Researcher: The target is the TIR domain of the Arabidopsis thaliana disease resistance protein CHL1.

Target sequence: REVDVFLSFCCQTSHGYFQNILIRNGIRTFLSYRCLEKRFGPIGQRTLKALEESRVAVVMTSTTKPCSVGFLEELLVILEFQEKGSLMVIPIFLTDLSFNVEEICRQHPEKAPSWRTALTKLTNLAAEYPLSQNLAGMDQSDLLNQIARDISLVV

Starting binder: YAEELREFADAYRENNDVEADEVFEALFEKAYDELSDKMSDEQQDELYDLASEVMQEFHNRKALSDEDEYEEIFQEFKEEFVDAMAEFYDKVN

Co-folded model of the target and the binder:
């Protein structure tokens, strides 16, 4: 029962479609719904175990809805695993290289610096992988299938 | 409570013409909003785990199926989601 890919998303996006692509390629996935969490709380044991078992975490974002407390707190944990060297993080920016976080950061000024630092790290990771921003303008289906093929090579 | 959730899901999908994922997320948010003052942190984690488990199985089933089966699969998992949320609601209340 090992997880290959941890799938995190900021808002309603093509995450289910991408998970299906991963599954069809024989990639074991864990889909996190922490983006729906609106209050602070400990990251659950099931989520932590999935992150410990994963080789890759995919973080999907778009600007259509605000990032939640749950997504941002989960991102902090994901990046801790990445900095320890146990987890490769692949961001996917479905709209553009920006985040809808101004209101949530205003509501939580004590957390805003940590969250903004994490989002900057995510942006920097996207610069290292051309498909993260879809700079070539690929059709979304083709883009997601190519990313899944690239993931297959490292899991 | 199950019937209320079922009516909500059907109305939400009809009025918004949205994908299955969005309907499940709306059901989750409805249940969360109604229980938020009553749940411990552990019950909140249990609710997230429940939603994640049903949705992961839904996507597993879709991946092994043809597109002309997707609506039937959605209806099956919608009922499973509604029943699980209602059972959870009764446990919390």
């Amino acid at each position: 029962r090992e997880v290959d890919v941890f799938l995190s998303f900021c808002c309603q996006t093509s995450h289910g479609y991408f998970q299906n692509i991963l599954i069809r390629n024989g990639i074991r996935t864990f889909l996190s719904y922490r983006c729906l969490e609106k209050r602070f709380g400990p990251i659950g044991q099931r989520t932590l175990k999935a992150l410990e078992e994963s080789r890759v975490a995919v973080v999907m974002t778009s600007t259509t809805k605000p990032c939640s407390v749950g997504f941002l707190e989960e991102l902090l944990v994901i990046l801790e695993f990445q900095e320890k060297g146990s987890l490769m993080v692949i961001p996917i920016f479905l709209t553009d290289l920006s985040f809808n976080v101004e209101e949530i950061c205003r509501q939580h000024p004590e957390k805003a610096p940590s969250w903004r630092t994490a989002l900057t790290k995510l942006t920097n990771l996207a610069a290292e992988y051309p498909l993260s921003q879809n700079l070539a303008g690929m059709d979304q289906s083709d883009l997601l299938n190519q990313i899944a093929r690239d993931i297959s090579l490292v899991v | 409570y199950a019937e209320e959730l079922r009516e909500f899901a059907d109305a939400y999908r009809e009025n918004n013409d949205v994908e299955a994922d969005e309907v499940f997320e709306a059901l989750f948010e409805k249940a969360y909003d109604e229980l938020s003052d009553k749940m411990s942190d552990e019950q909140q984690d249990e609710l997230y785990d429940l939603a994640s488990e049903v949705m992961q199985e839904f996507h597993n089933r879709k991946a092994l199926s043809d597109e002309d089966e997707y609506e039937e699969i959605f209806q099956e998992f919608k009922e499973e989601f509604v029943d699980a949320m209602a059972e959870f609601y009764d446990k919390v209340n």

Modeller: Every structure and binding effect here is a computed prediction, not a measurement.

Researcher: Does p.Asp21Glu/p.Met55Glu damage the interface? Binder Asp21, in helix 2, grazes target His15 and Gly16, while Met55, in helix 3, rests on target Tyr33.

Modeller: No, binding is predicted to hold, and the parent sequence stays. Glu21 remains peripheral. Glu55 packs against target Leu31 and Tyr33 and hydrogen-bonds to the latter, which may offset the cost of putting a charge there.

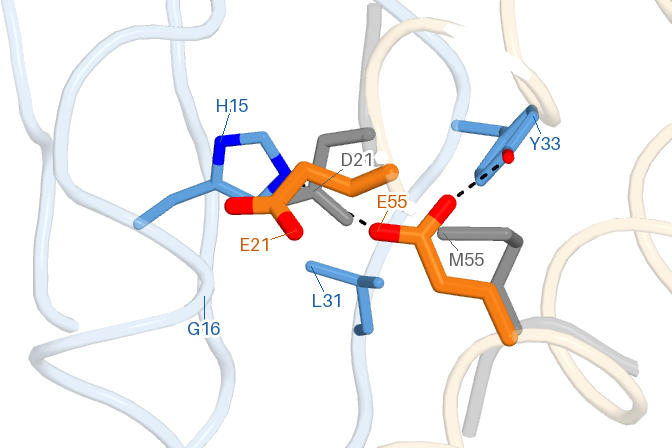
Edits p.Asp21Glu/p.Met55Glu near target His15, Gly16, Leu31 and Tyr33, with old side chains gray, new ones orange and target residues blue. Each close-up shows one of several predicted models, with close polar atoms joined by dashes; the text counts only contacts that most of the models share.

Researcher: Is p.Glu25Leu/p.Tyr48Asp/p.Glu53Tyr/p.Met55His predicted to bind better or worse? Binder Glu25 hydrogen-bonds to target Gln12, and Tyr48 lies against target Arg34 and Glu37, bonding to the latter's backbone. Glu53 brushes target Arg46, and Met55 meets target Tyr33.

Modeller: Worse, by prediction, so we keep the parent sequence. No reliable placement emerges. Leucine cannot make the bond to Gln12, and aspartate would bring negative charge near Glu37, but any of the edits could be responsible.

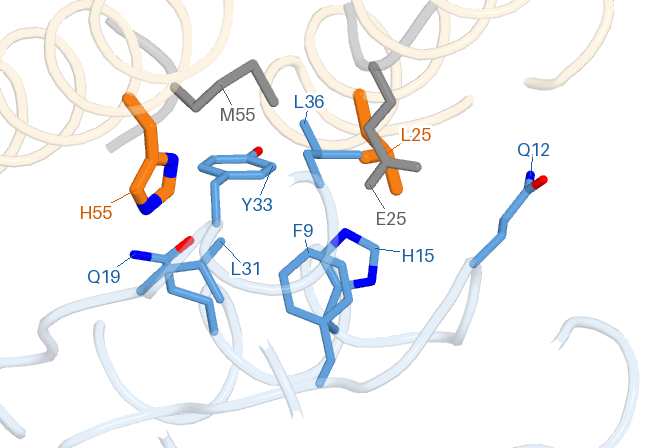
Edits p.Glu25Leu/p.Met55His with target Gln12, Leu31 and Tyr33.

Researcher: Is the target predicted to be bound less tightly after p.Glu29Met/p.Ser36Glu/p.Gln56Asn/p.His59Asn? In helix 2, Glu29 skims target Leu36 and Lys38, and Ser36's backbone bonds to target Arg39. In helix 3, Gln56 bonds to target Leu31's backbone, while His59 contacts target Gly16, Gln19 and Asn20.

Modeller: No, more tightly by prediction, and this mutant becomes the parent sequence. Met29 packs on target Leu36 and Lys38, and Glu36 on target Arg39. Asn56 keeps the backbone bond, both asparagines bond to target Gln19, and Asn59 also bonds to target Tyr33. Short amides may suit this polar patch, though the credit is shared.

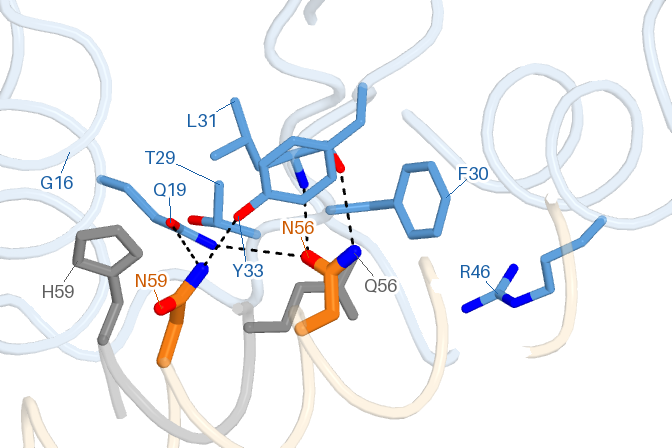
Edits p.Gln56Asn/p.His59Asn with target Gln19, Leu31 and Tyr33.

Researcher: Can I order p.Tyr48Lys/p.Leu64Tyr without worrying about losing binding? Both lie in helix 3. Tyr48 now hydrogen-bonds along target Ser32, Tyr33 and Arg34, and Leu64 leans on target Ile23.

Modeller: No, predicted binding drops sharply, so neither edit is kept. The docking becomes uncertain. Lysine may be repelled by Arg34 and lacks a ring for packing, while tyrosine could crowd Ile23.

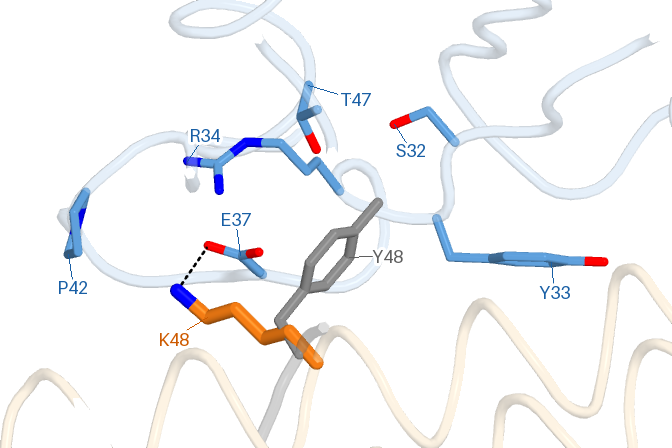
Edit p.Tyr48Lys with target Ser32, Tyr33 and Arg34.

Researcher: What happens when the binder carries p.Glu36Gln/p.Ala63Val? Glu36 rests against target Arg39, and Ala63, late in helix 3, against target Asn20 and Ile23.

Modeller: Binding is expected to deteriorate, and the parent sequence stands. Gln36 has no stable partner, Val63 packs only on Ile23, and binder Asn59 loses its bond to target Tyr33. Removing a charge near Arg39 or wedging in a branched side chain could explain it.

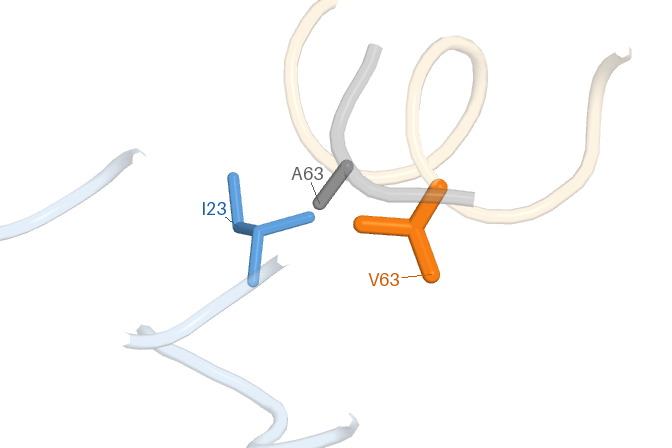
Edit p.Ala63Val beside target Ile23, with the earlier binder overlaid on the new pose.

Researcher: Does p.Met55Ile/p.Asn56Ile harm the interface? Binder Met55 sits on target Tyr33, and Asn56 bonds to target Gln19 and the Leu31 backbone.

Modeller: Yes, modelled binding suffers badly, and both edits are dropped. The binder finds no convincing position. Isoleucine's side chain cannot replace those hydrogen bonds, and adjacent beta-branched residues may fit the helix poorly.

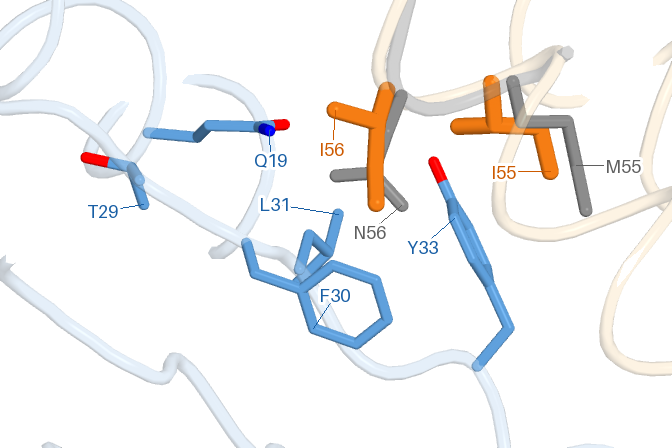
Edits p.Met55Ile/p.Asn56Ile overlaid on the earlier pose, near target Gln19, Leu31 and Tyr33.

Researcher: Is predicted binding better or worse with p.Met29Trp/p.Glu36Trp/p.Gln44Thr/p.Tyr48Gln? Binder Met29 covers target Leu36 and Lys38, Glu36 meets target Arg39, and Gln44 skims target Arg39 to Gly41. Tyr48 grips target Ser32 to Arg34.

Modeller: Much worse, by prediction, so the parent sequence remains. There is no trustworthy complex to inspect. Losing Tyr48's ring is a recurring suspect, but the bulky tryptophans could also obstruct the target loop.

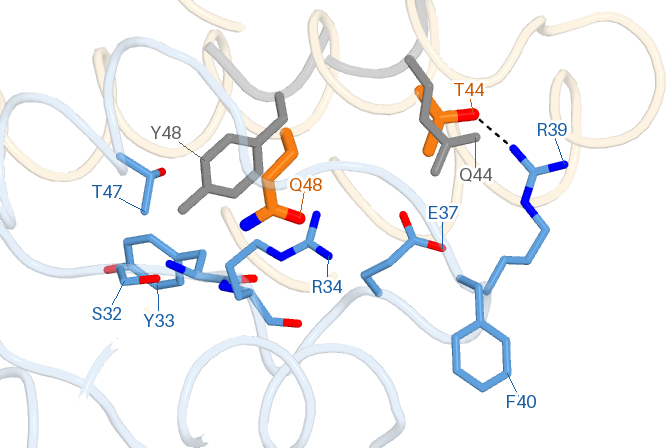
Edits p.Gln44Thr/p.Tyr48Gln with target Tyr33, Arg34 and Arg39.

Researcher: Is the target expected to be held less tightly after p.Asn60Tyr/p.Glu80Lys? Binder Asn60 just reaches target Ile23, and Glu80, in helix 4, has no lasting contact.

Modeller: No, about equally tightly in the prediction, and we carry neither forward. Tyr60 packs on Ile23, apparently to little benefit, while Lys80 stays clear of the target.

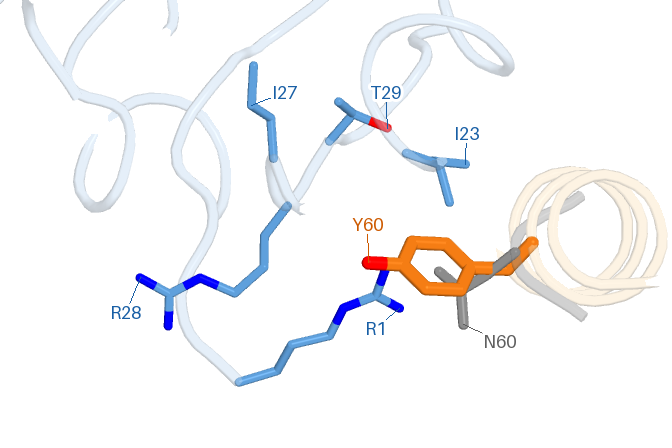
Edit p.Asn60Tyr with target Ile23 and Thr29.

Researcher: Is p.Tyr32Trp/p.Leu64Asp safe to order? Tyr32, in helix 2, lightly touches target Glu37, Lys38 and Arg39, while Leu64 packs on target Ile23.

Modeller: No, computed binding drops, leaving the parent sequence in place. The binder's orientation is unresolved. Aspartate is a poor partner for nonpolar Ile23, and tryptophan may be too large for the loop, but their effects cannot be separated.

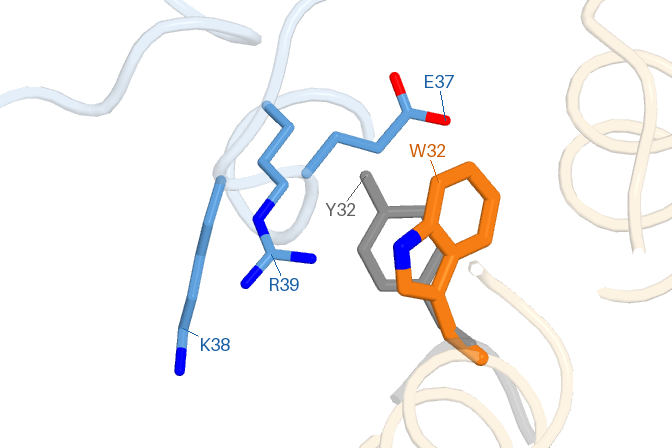
Edit p.Tyr32Trp overlaid on the earlier pose, beside target Glu37, Lys38 and Arg39.

Researcher: What does p.Glu22Ile/p.Tyr32Arg do to binding? Binder Glu22, in helix 2, currently lacks a steady partner, and Tyr32 skims that same target loop.

Modeller: Binding is predicted to improve, giving a new parent sequence. Ile22 brushes target Gln12. Arg32 hydrogen-bonds to target Leu36's backbone, despite the like charge of target Lys38 nearby. Binder Asp33 pairs with Lys38, and binder Asp45 switches from target Arg34 to Arg39. Arginine's reach may help anchor the loop, though Ile22 could contribute.

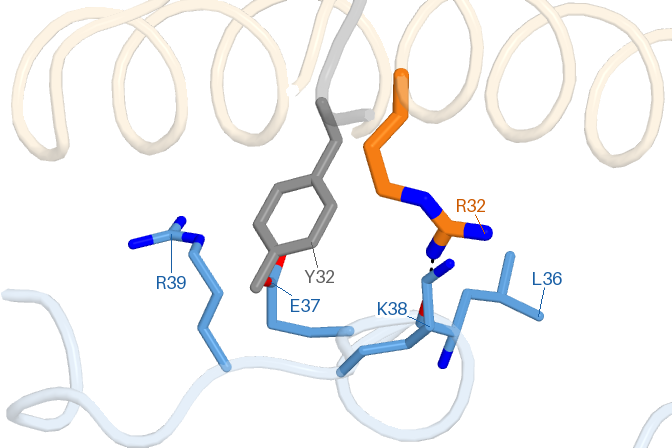
Edit p.Tyr32Arg with target Leu36, Glu37 and Lys38.

Researcher: Would p.Phe28Ile/p.Asn56His/p.Lys62Ala/p.Ala63Ser damage the interface? Binder Phe28 packs on target Leu36, and Asn56 bonds to target Leu31's backbone. Lys62 grazes target Arg24, while Ala63 nestles against target Asn20 and Ile23, its backbone bonding to Arg24.

Modeller: Yes, binding is expected to suffer, so these edits are discarded. The binder shifts. Ile28 still meets Leu36, but His56 only skims target Thr29, Ala62 makes no stable contact, and Ser63 merely brushes Ile23. Binder Tyr48 also loses its bonds to the target backbone, suggesting that helix 3 is poorly seated.

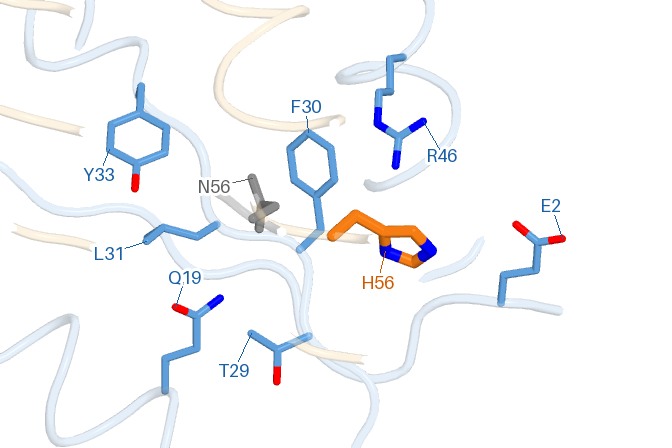
Edit p.Asn56His with target Gln19, Thr29 and Leu31.

Researcher: Better or worse with p.Asp45Glu/p.Glu53Asp? In helix 3, Asp45 forms a salt bridge with target Arg39, and Glu53 with target Arg46.

Modeller: Better, as modelled, and this becomes the parent sequence. Glu45 pairs with target Arg34 and reaches target Gly44, packing there and bonding to its backbone. Asp53 keeps the Arg46 bridge and adds packing, while binder Arg32 gains a bridge to target Glu37. With the charges unchanged, side-chain length probably matters.

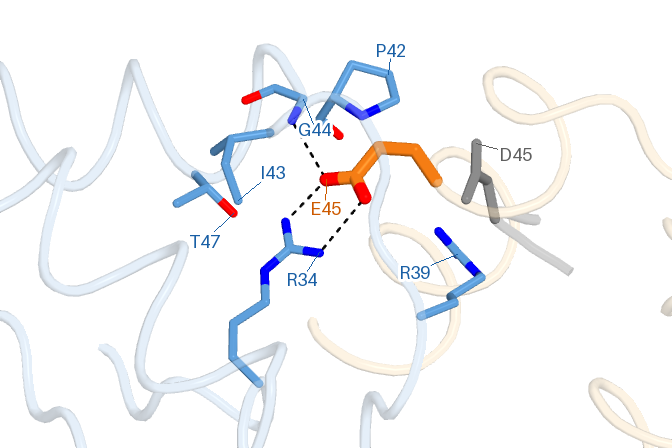
Edit p.Asp45Glu with target Arg34, Arg39 and Gly44.

Researcher: Does p.Glu45Asp/p.Tyr48Leu loosen the modelled hold on the target? Binder Glu45 links target Arg34 and Gly44. Tyr48 packs on target Tyr33, Arg34 and Glu37, bonding to the backbone of the first two.

Modeller: Yes, a looser hold is predicted, so we retain the parent sequence. Asp45 keeps the Arg34 bridge but falls short of Gly44. Leu48 packs on Tyr33 and Arg34 without the hydrogen bonds, and binder Arg32 loses target Glu37. Nonpolar bulk alone seems insufficient at position 48, though either edit could contribute.

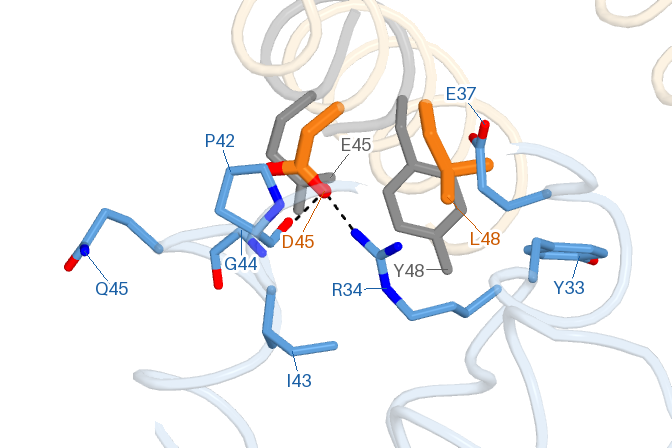
Edits p.Glu45Asp/p.Tyr48Leu with target Tyr33, Arg34, Glu37 and Gly44.

Researcher: Can I order p.Glu25Gln/p.Phe28Tyr without losing binding? In helix 2, Glu25 bonds to target Gln12 and His15 and packs on target Tyr33 and Leu36. Phe28 also rests on Leu36.

Modeller: Yes, binding is expected to improve, and both edits join the parent sequence. Gln25 keeps its packing and the Gln12 bond, trading His15 for target Thr13's backbone. Tyr28 retains Leu36 and bonds to target Glu37, while binder Asp21 engages target Ser14 and His15. The new amide and hydroxyl plausibly supply hydrogen-bond donors without sacrificing packing.

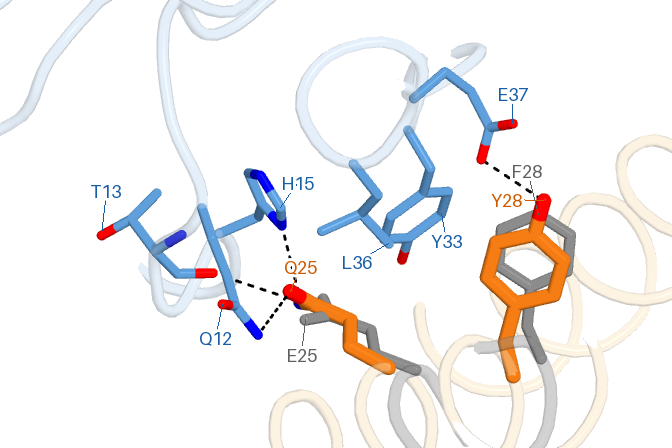
Edits p.Glu25Gln/p.Phe28Tyr with target Gln12, Thr13, Leu36 and Glu37.

Researcher: What happens with p.Arg32Tyr/p.Asn60Tyr? Binder Arg32 holds target Glu37 and the Leu36 backbone, and Asn60 now packs on target Ile23.

Modeller: Predicted binding deteriorates, so the parent sequence is unchanged. Tyr60 keeps Ile23 and bonds to target Thr29's backbone, but Tyr32 only packs on target Arg39, giving up the salt bridge and backbone bond. Since Tyr60 appeared in a neutral mutant earlier, losing Arg32 is the likelier cause.

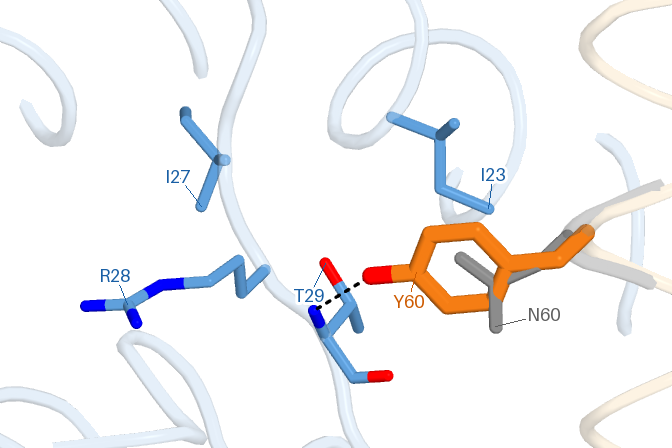
Edit p.Asn60Tyr with target Ile23 and Thr29.

Researcher: Which design comes out best?

Modeller: The mutant that added p.Glu25Gln/p.Phe28Tyr, predicted to bind far better than the start, with a confidently modelled interface.

Final binder: YAEELREFADAYRENNDVEADIVFQALYMKARDELEDKMSDEQQEELYDLASDVMNEFNNRKALSDEDEYEEIFQEFKEEFVDAMAEFYDKVN

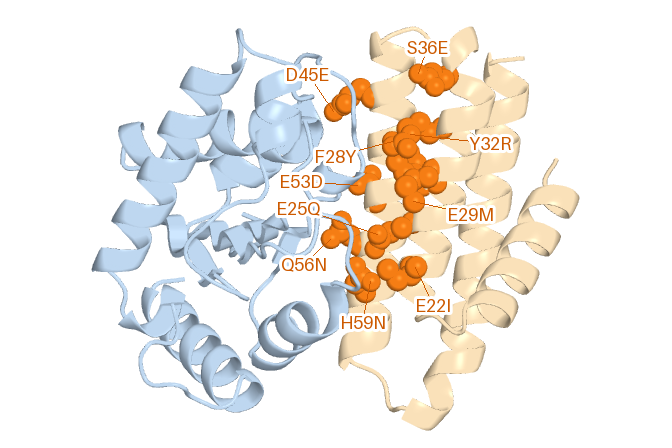
The final complex, with the target pale blue, the binder pale orange and side chains that differ from the start as orange spheres.

Researcher: What does this target want from a binder?

Modeller: The predictions favor two helices lining the target's Leu31 to Arg39 stretch with side chains that both pack and hydrogen-bond. On binder helix 2, that means Gln25 toward target Gln12 and Thr13, and Tyr28 and Arg32 toward target Leu36 and Glu37.

On helix 3, they favor Tyr48 against target Tyr33 and Arg34, with acidic Glu45 and Asp53 facing target Arg34 and Arg46. Short amides at binder positions 56 and 59 suit target Leu31, Gln19 and Tyr33, while small Ala63 and nonpolar Leu64 cover target Ile23.

They argue against replacing binder Tyr48, Ala63 or Leu64, putting isoleucine or histidine at 56, or choosing an aromatic over arginine at 32. These edits always came with others, so each individual preference is an inference.